The target is molybdenum cofactor guanylyltransferase from Nitrobacter hamburgensis.

Target sequence: MTIEIPPTQGVLLAGGLARRMGGGDKPMRTIGGSTILERVIARLKPQCDGIILNANGDPGRFAMFGLTVVADNVPDFPGPLAGILAALDWTATNRPGVEWVLSAAADCPFLPRDLVMRLHQGRAEEKAQLAVAVSGEQSHPVIGLWHVGLREELRRALVKDDIRKIDRWTACYRLAAVSWPTEPLDPFFNANTVEDIAEAERLAALDGG

Starting minibinder sequence: SDDETPEERERRQERRLPELEREMDALTARVVREKAKEPAARVREIEEPWVEADPDGNLTLSFYIKLLNGYTVLEFVS

Folding the sequences together gives this model.
């Protein structure tokens, strides 16, 4: 059977995660012999028409991954919406003809292999403007599908209306919530603490390494 | 089914997987041939497949095909 996915630019959001790890970049930690970021890239690369990394500061610290690094273009308004906006603006400028951006957290090593396909399918079926991922009863607003045409509305929401949280912004739109099961593992597990890293090692063994 | 033991399920899956691999190869050849009819839609890259099982132990084999026009095709057999 055949499913066609329109061109979709990927963005990995890394900025906020670095701050939680004391200024170090959490996606550089390893599980099962690979960095978390390498695992995320391997999961998204087949599904996207290119991937950029949203991060601020010296882009050279990510050079080994071979991704274009894009800083926030509204630096006075930190948060995940600023990273999404940077990706929408970058895509509008650098990828003519690509109308969709898929965002994901840089610390989710087990992202579904059908993520982008199912987000597009759910959006189309519900006639929604946007889509976000859900597992169990947990929404993951950082993991979502955004139309490039919304970038000016997002800029206004962020700069003029001081809306910093994704769920506050998406409340203004028709939104598809697309769900994945959490068994045998939650595909949107992320590593935020030392305990999370230990759990990630166990899940990597279940996921085949 | 309720009648199938775990060992019987595993043997069924082991027999089924080579069949799915052959079906996938045939499907891949067909897609490459069909996409070649339009230069902008020609196949650029074929990704490694993966296997999943549903709760009843039925297998699905899936893979992505990247096209020159930026579209991505998900192919699967089950």
């Amino acid at each position: 059977m055949t499913i066609e996915i329109p061109p979709t630019q990927g963005v990995l959001l890394a900025g906020g995660l670095a701050r939680r790890m004391g200024g170090g970049d959490k996606p550089m930690r390893t599980i099962g012999g690979s960095t978390i970021l390498e695992r995320v890239i391997a999961r998204l690369k087949p599904q996207c028409d290119g991937i950029i990394l949203n991060a601020n500061g010296d882009p050279g610290r990510f050079a080994m991954f071979g991704l274009t690094v894009v800083a926030d273009n509204v630096p006075d308004f930190p948060g995940p919406l600023a990273g999404i906006l940077a990706a929408l603006d970058w895509t509008a400028t650098n990828r003519p003809g690509v109308e969709w951006v898929l965002s994901a957290a840089a610390d989710c090593p087990f992202l579904p292999r059908d993520l982008v396909m199912r987000l597009h399918q759910g959006r189309a079926e519900e006639k929604a403007q946007l889509a976000v991922a859900v597992s169990g009863e947990q929404s993951h607003p950082v993991i979502g599908l955004w139309h490039v045409g919304l970038r000016e509305e997002l800029r206004r929401a962020l700069v003029k209306d001081d809306i910093r949280k994704i769920d506050r912004w998406t409340a203004c739109y028709r939104l598809a919530a697309v769900s994945w099961p959490t068994e045998p593992l939650d595909p949107f597990f992320n590593a935020n603490t030392v305990e999370d890293i230990a759990e990630a090692e166990r899940l990597a063994a279940l996921d085949g390494g | 089914s309720d009648d199938e033991t775990p060992e019987e399920r595993e043997r069924r899956q082991e027999r089924r997987l080579p069949e799915l691999e052959r079906e996938m190869d045939a499907l891949t050849a067909r897609v490459v041939r069909e996409k070649a009819k339009e230069p902008a839609a020609r196949v650029r890259e074929i990704e490694e497949p993966w296997v999943e099982a549903d709760p009843d132990g039925n297998l699905t084999l899936s893979f992505y095909i990247k096209l020159l026009n930026g579209y991505t095709v998900l192919e699967f057999v089950s």

Every structure and outcome here is a computed prediction, and none rests on a binding measurement.

## Design 1: position 47

What does E to I at position 47 do to the starting binder? This loop glutamate rests against the target's P46.

Prediction: Computed binding goes down sharply, so the starting design remains the incumbent, the best so far. The variant cannot be placed reliably on the target. Isoleucine is ordinarily a reasonable neighbor for proline, so the local contact does not explain the drop.

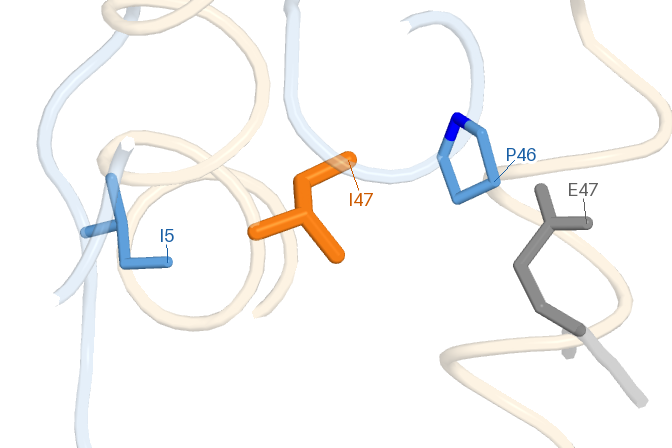
E to I at position 47, laid onto the earlier pose, with the old side chain gray, the new one orange, and target residues I5 and P46 blue. Each close-up shows one of several predicted models, with close polar atoms joined by dashes; the text follows the consensus of the predictions, so the two can differ.

## Design 2: position 68

The binder's L68 lies in a loop and makes no consistent contact with the target. How does L to K at position 68 fare?

Prediction: The modelled interface improves, and this design becomes the incumbent. The lysine finds no lasting partner either, and the binder's L74 stops packing against the target's I3. The contacts do not explain the gain, though a charged residue may suit this loop better than a greasy one.

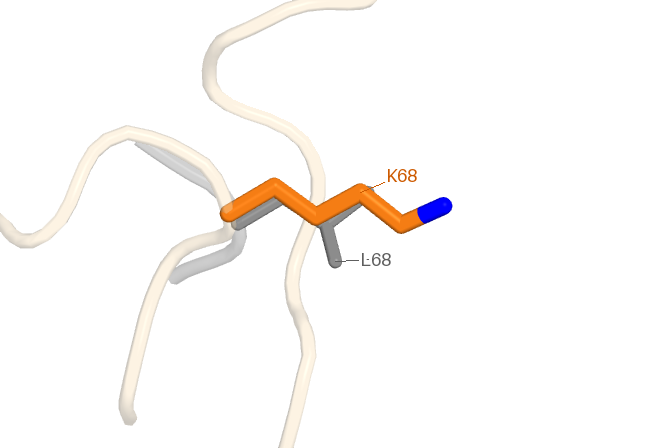
L to K at position 68, with no target residue near enough to draw.

## Design 3: position 72

In the binder's fourth strand, T72 forms a backbone hydrogen bond with the target's I5 and also packs against it. What follows from T to W at position 72?

Prediction: The substitution is strongly disfavored by the calculation, and no dependable binding arrangement emerges. Threonine is compact and well suited to strands, whereas tryptophan's double ring may crowd the spot where the two backbones meet.

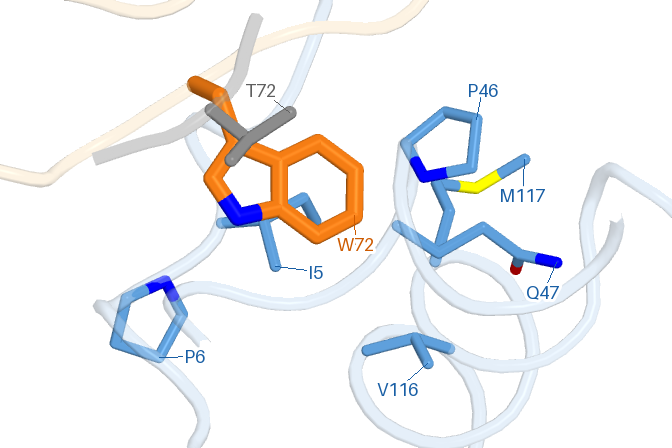
T to W at position 72, among target residues including I5, P46, Q47 and M117.

## Design 4: position 70

What happens with G to F at position 70? This glycine, also in the fourth strand, only grazes the target's P6, P7 and D49.

Prediction: The modelled interface deteriorates badly, leaving the binder's placement uncertain. Glycine fits tight spaces and adopts backbone angles that other residues resist. Phenylalanine could be giving up either advantage.

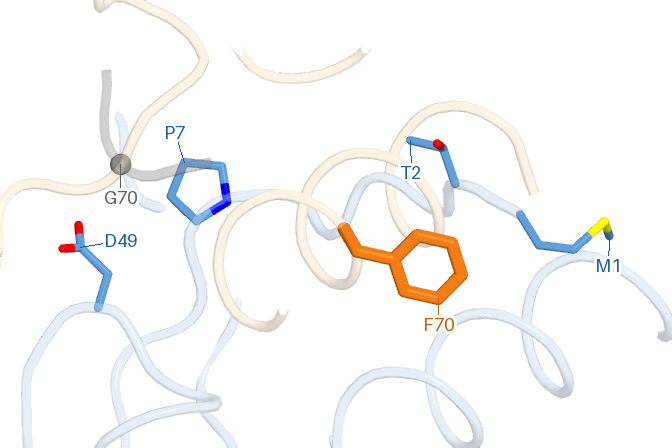
G to F at position 70, overlaid on the earlier pose, with target residues M1, T2, P7 and D49.

## Design 5: position 69

Next door, the binder's loop residue N69 brushes the target's P7. How does the calculation treat N to V at position 69?

Prediction: Computed binding goes down a long way, and no convincing complex forms. So light a contact seems unlikely to account for that. Asparagine often supports turns that valine's branched side chain makes difficult, so the cause may be the shape of the loop.

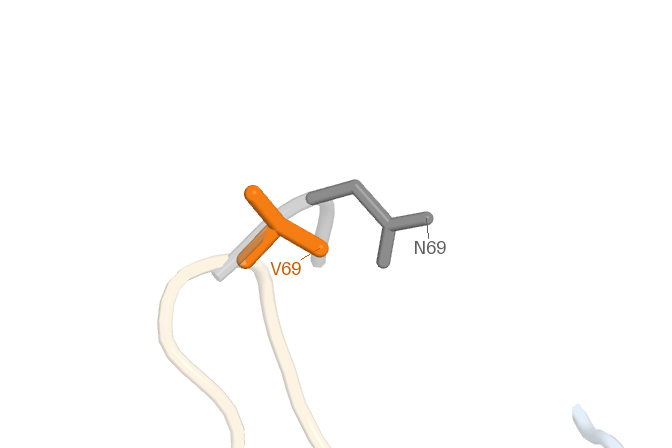
N to V at position 69, laid onto the earlier pose, with no target residue close enough to show.

## Design 6: position 74

The binder's L74, in the fourth strand, pairs its backbone with the target's I3 and leans on the target's M117. What is the effect of L to I at position 74?

Prediction: Isoleucine is heavily disfavored by the calculation, which finds no trustworthy pose. The two residues match in size, but isoleucine branches closer to the backbone. The fit against M117 may therefore depend on shape as well as hydrophobicity.

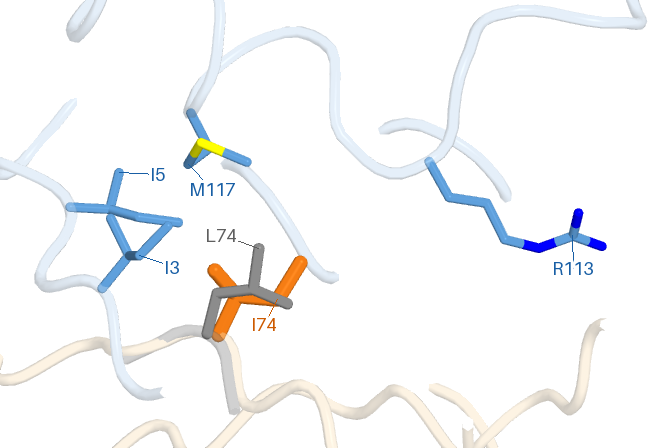
L to I at position 74, beside target residues I3, I5, R113 and M117.

## Design 7: position 47 again

What does E to I at position 47 do now that the incumbent carries K68? The loop glutamate still sits against the target's P46.

Prediction: Computed binding is about level, and the incumbent stays. Isoleucine takes over the packing against P46, while the binder's Y64 loses touch with the target's I5. This suggests the contact needs no negative charge. The contacts leave unexplained why the same substitution costs so much in the starting design.

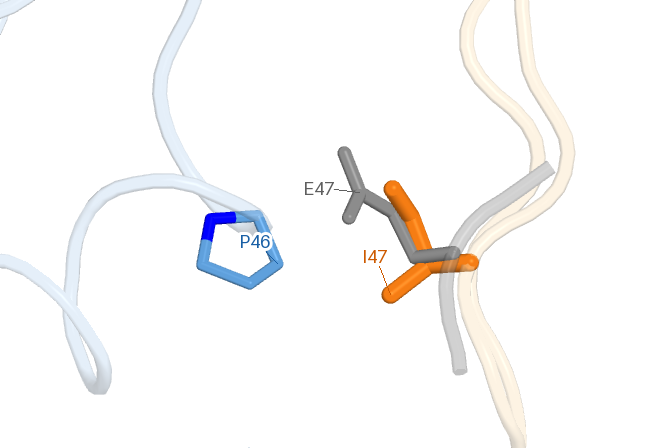
E to I at position 47, next to the target's P46.

## Design 8: position 70 again

How about G to E at position 70? The incumbent's glycine lies at the fringe of the target's P6, P7 and D49.

Prediction: Computed binding goes down steeply, with no well-defined complex. Glutamate might be repelled by D49, but uncharged phenylalanine also does poorly here. The simpler inference is that this position needs glycine's small size or backbone freedom.

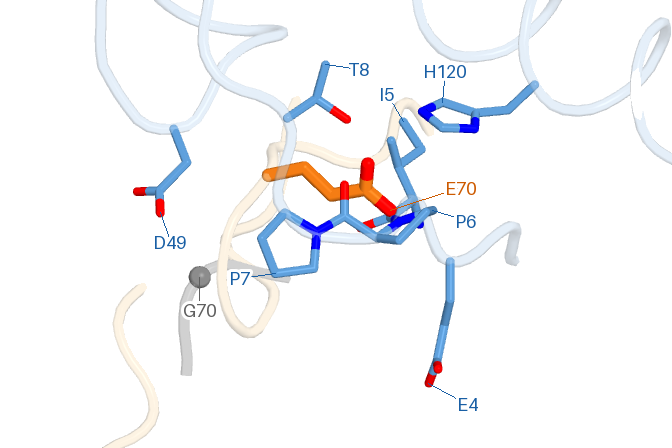
G to E at position 70, superimposed on the earlier pose, with target residues including P6, P7 and D49.

## Design 9: position 64

From the binder's third strand, Y64 packs against the target's I5, P46 and Q47 and hydrogen bonds to the backbone of its R113. What comes of Y to D at position 64?

Prediction: The modelled interface deteriorates severely, and the binder has no clear place on the target. Aspartate is probably too short to span these partners, and it puts a charge where a broad ring covered largely nonpolar surface.

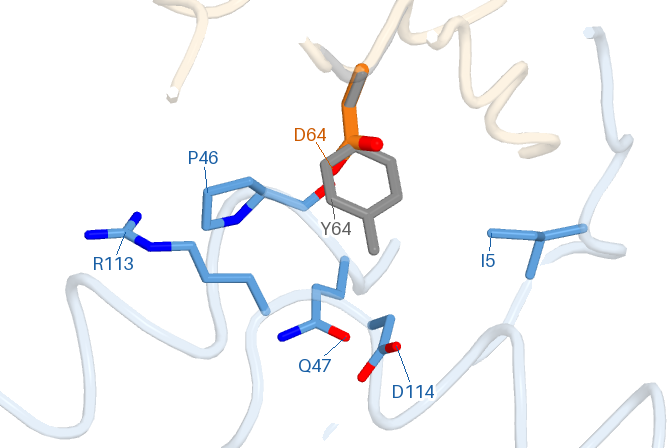
Y to D at position 64, laid onto the earlier pose, with target residues I5, P46, Q47, R113 and D114.

## Design 10: position 66

Where does K to D at position 66 lead? This third-strand lysine lies against the target's P46 and hydrogen bonds to the target backbone at K45 and C48.

Prediction: The charge reversal is strongly disfavored by the calculation, and no reliable pose remains. Lysine can reach out and donate hydrogen bonds to backbone carbonyl oxygens. Aspartate is short and cannot donate them, which likely accounts for the loss.

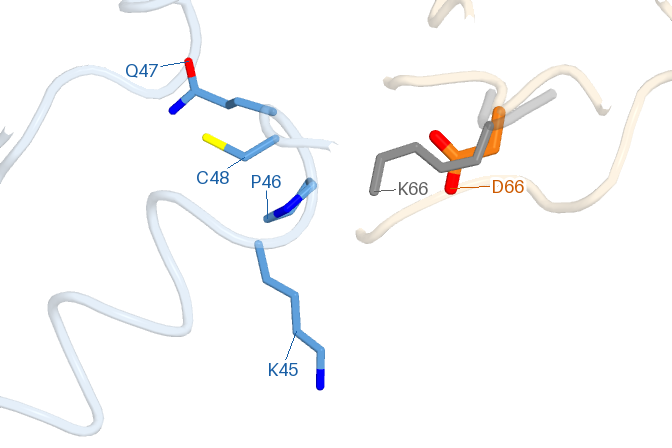
K to D at position 66, with target residues K45, P46, Q47 and C48.

## Design 11: position 26

A26, in the binder's first helix, has no regular partner on the target. What does A to V at position 26 bring?

Prediction: Computed binding goes up, and V26 joins K68 in the new incumbent. Valine makes no persistent target contact either, so the interface offers no direct explanation. The larger side chain might firm up the binder's own packing.

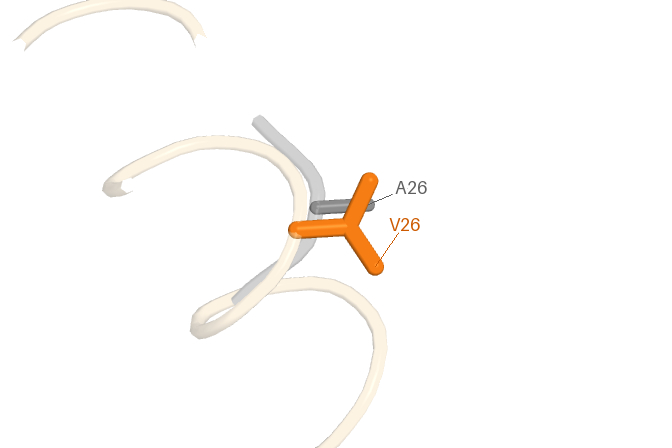
A to V at position 26, with no target residue within drawing range.

## Design 12: position 37

Further along that helix, K37 also lacks a consistent target contact. How does K to L at position 37 turn out?

Prediction: The modelled interface deteriorates greatly. Leucine gains no stable contact, and the binder's K66 loses a hydrogen bond that it makes to the backbone of the target's P46 in the incumbent. The effect appears indirect, and that loss may not explain its size.

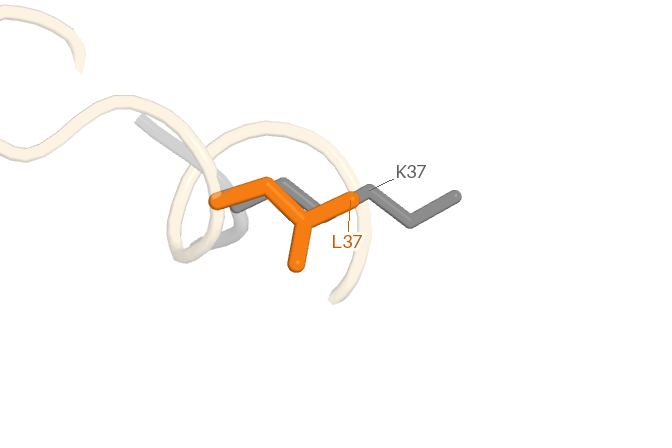
K to L at position 37, with no target residue close enough to appear.

## Design 13: position 75

What results from E to N at position 75? This fourth-strand glutamate both hydrogen bonds to and packs against the target's T2.

Prediction: Computed binding is essentially unchanged, so the incumbent is kept. Asparagine only skims the target's M1 and T2, and the binder's K66 loses its hydrogen bond to the target's P46. The binder's L27 and V73 now pack against T2, which may offset those losses.

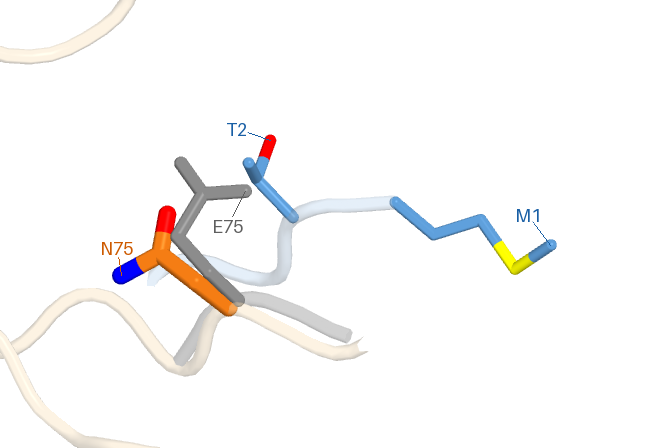
E to N at position 75, near target residues M1 and T2.

## Design 14: position 72 again

The binder's T72 lies against the target's I5, with their backbones hydrogen bonded. What does the calculation make of T to V at position 72?

Prediction: Computed binding goes down by a wide margin, and the pose becomes uncertain. Valine has nearly threonine's shape, with a methyl in place of the hydroxyl. Bulk alone therefore cannot explain both this result and tryptophan's. Both remove the hydroxyl, which may matter, although the target contacts show no specific role for it.

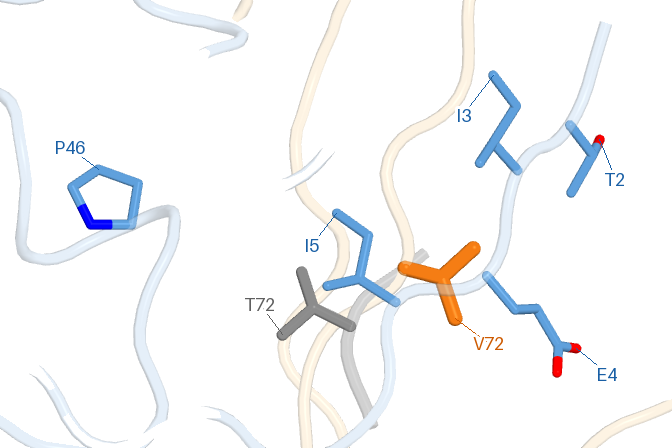
T to V at position 72, overlaid on the earlier pose, with target residues including I3, E4, I5 and P46.

## Design 15: position 75 again

The incumbent still has E75, with its hydrogen bond and packing against the target's T2. What happens with E to A at position 75?

Prediction: Alanine is favored by the calculation and is carried into the new incumbent. It makes only glancing contact with the target's M1 and T2, while the binder's V73 gains packing against T2. Together with the asparagine result, this suggests the hydrogen bond is dispensable, and that a small side chain may let T2 settle against nonpolar neighbors.

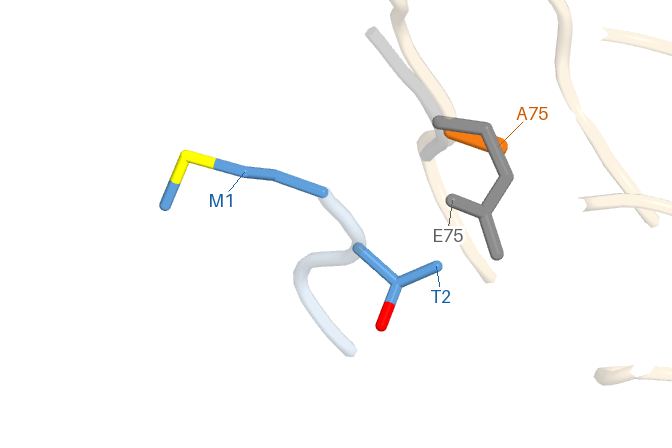
E to A at position 75, alongside target residues M1 and T2.

## Design 16: position 50

In the binder's second strand, W50 rests on the target's R113. How does W to F at position 50 compare?

Prediction: The modelled interface holds about steady, and the incumbent keeps its tryptophan. Phenylalanine packs against R113 too, so a single aromatic ring seems enough to give the arginine a flat surface.

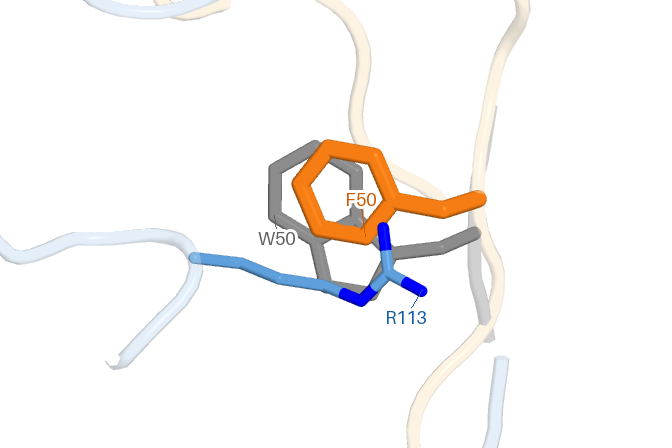
W to F at position 50, beside the target's R113.

## What the predictions favor

The best design overall is design 15, which combines L to K at position 68, A to V at position 26 and E to A at position 75. Its computed binding is far above that of the start, and its interface is predicted with confidence.

Final sequence: SDDETPEERERRQERRLPELEREMDVLTARVVREKAKEPAARVREIEEPWVEADPDGNLTLSFYIKLKNGYTVLAFVS

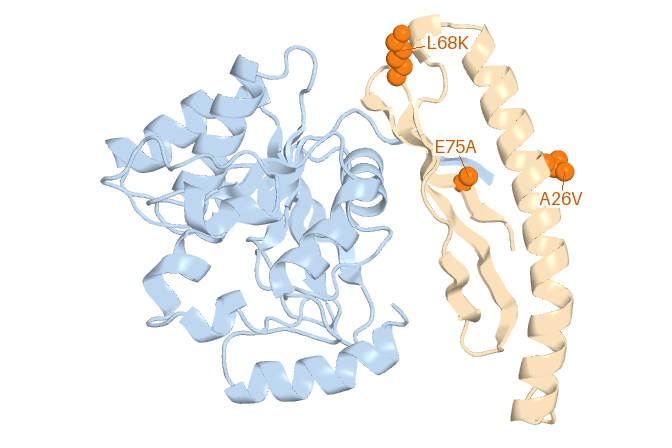
The whole final complex, with the target pale blue, the binder pale orange, and side chains that differ from the start as orange spheres.

The predictions favor a binder that pairs a strand with the target's N-terminal strand: binder T72, L74 and F76 hydrogen bond, backbone to backbone, with target I5, I3 and M1. Threonine is preferred at 72 and leucine at 74, even over close relatives. Alongside, the binder's Y71 covers target I5, P6 and P7, and its K35 forms a salt bridge with target E4, though neither is varied here.

Around the target's P46, the calculation favors a large ring with a hydrogen-bonding group at binder position 64 and a long hydrogen bond donor at 66. Either aromatic residue tried at 50 serves against target R113. Alanine is preferred at 75, with binder L27 and V73 packing against target T2. Lysine at 68 and valine at 26 raise computed binding without lasting target contacts.

The predictions argue against aspartate at 64 or 66, replacing the binder's N69 or G70, and leucine at 37. Isoleucine at 47 is neutral at best.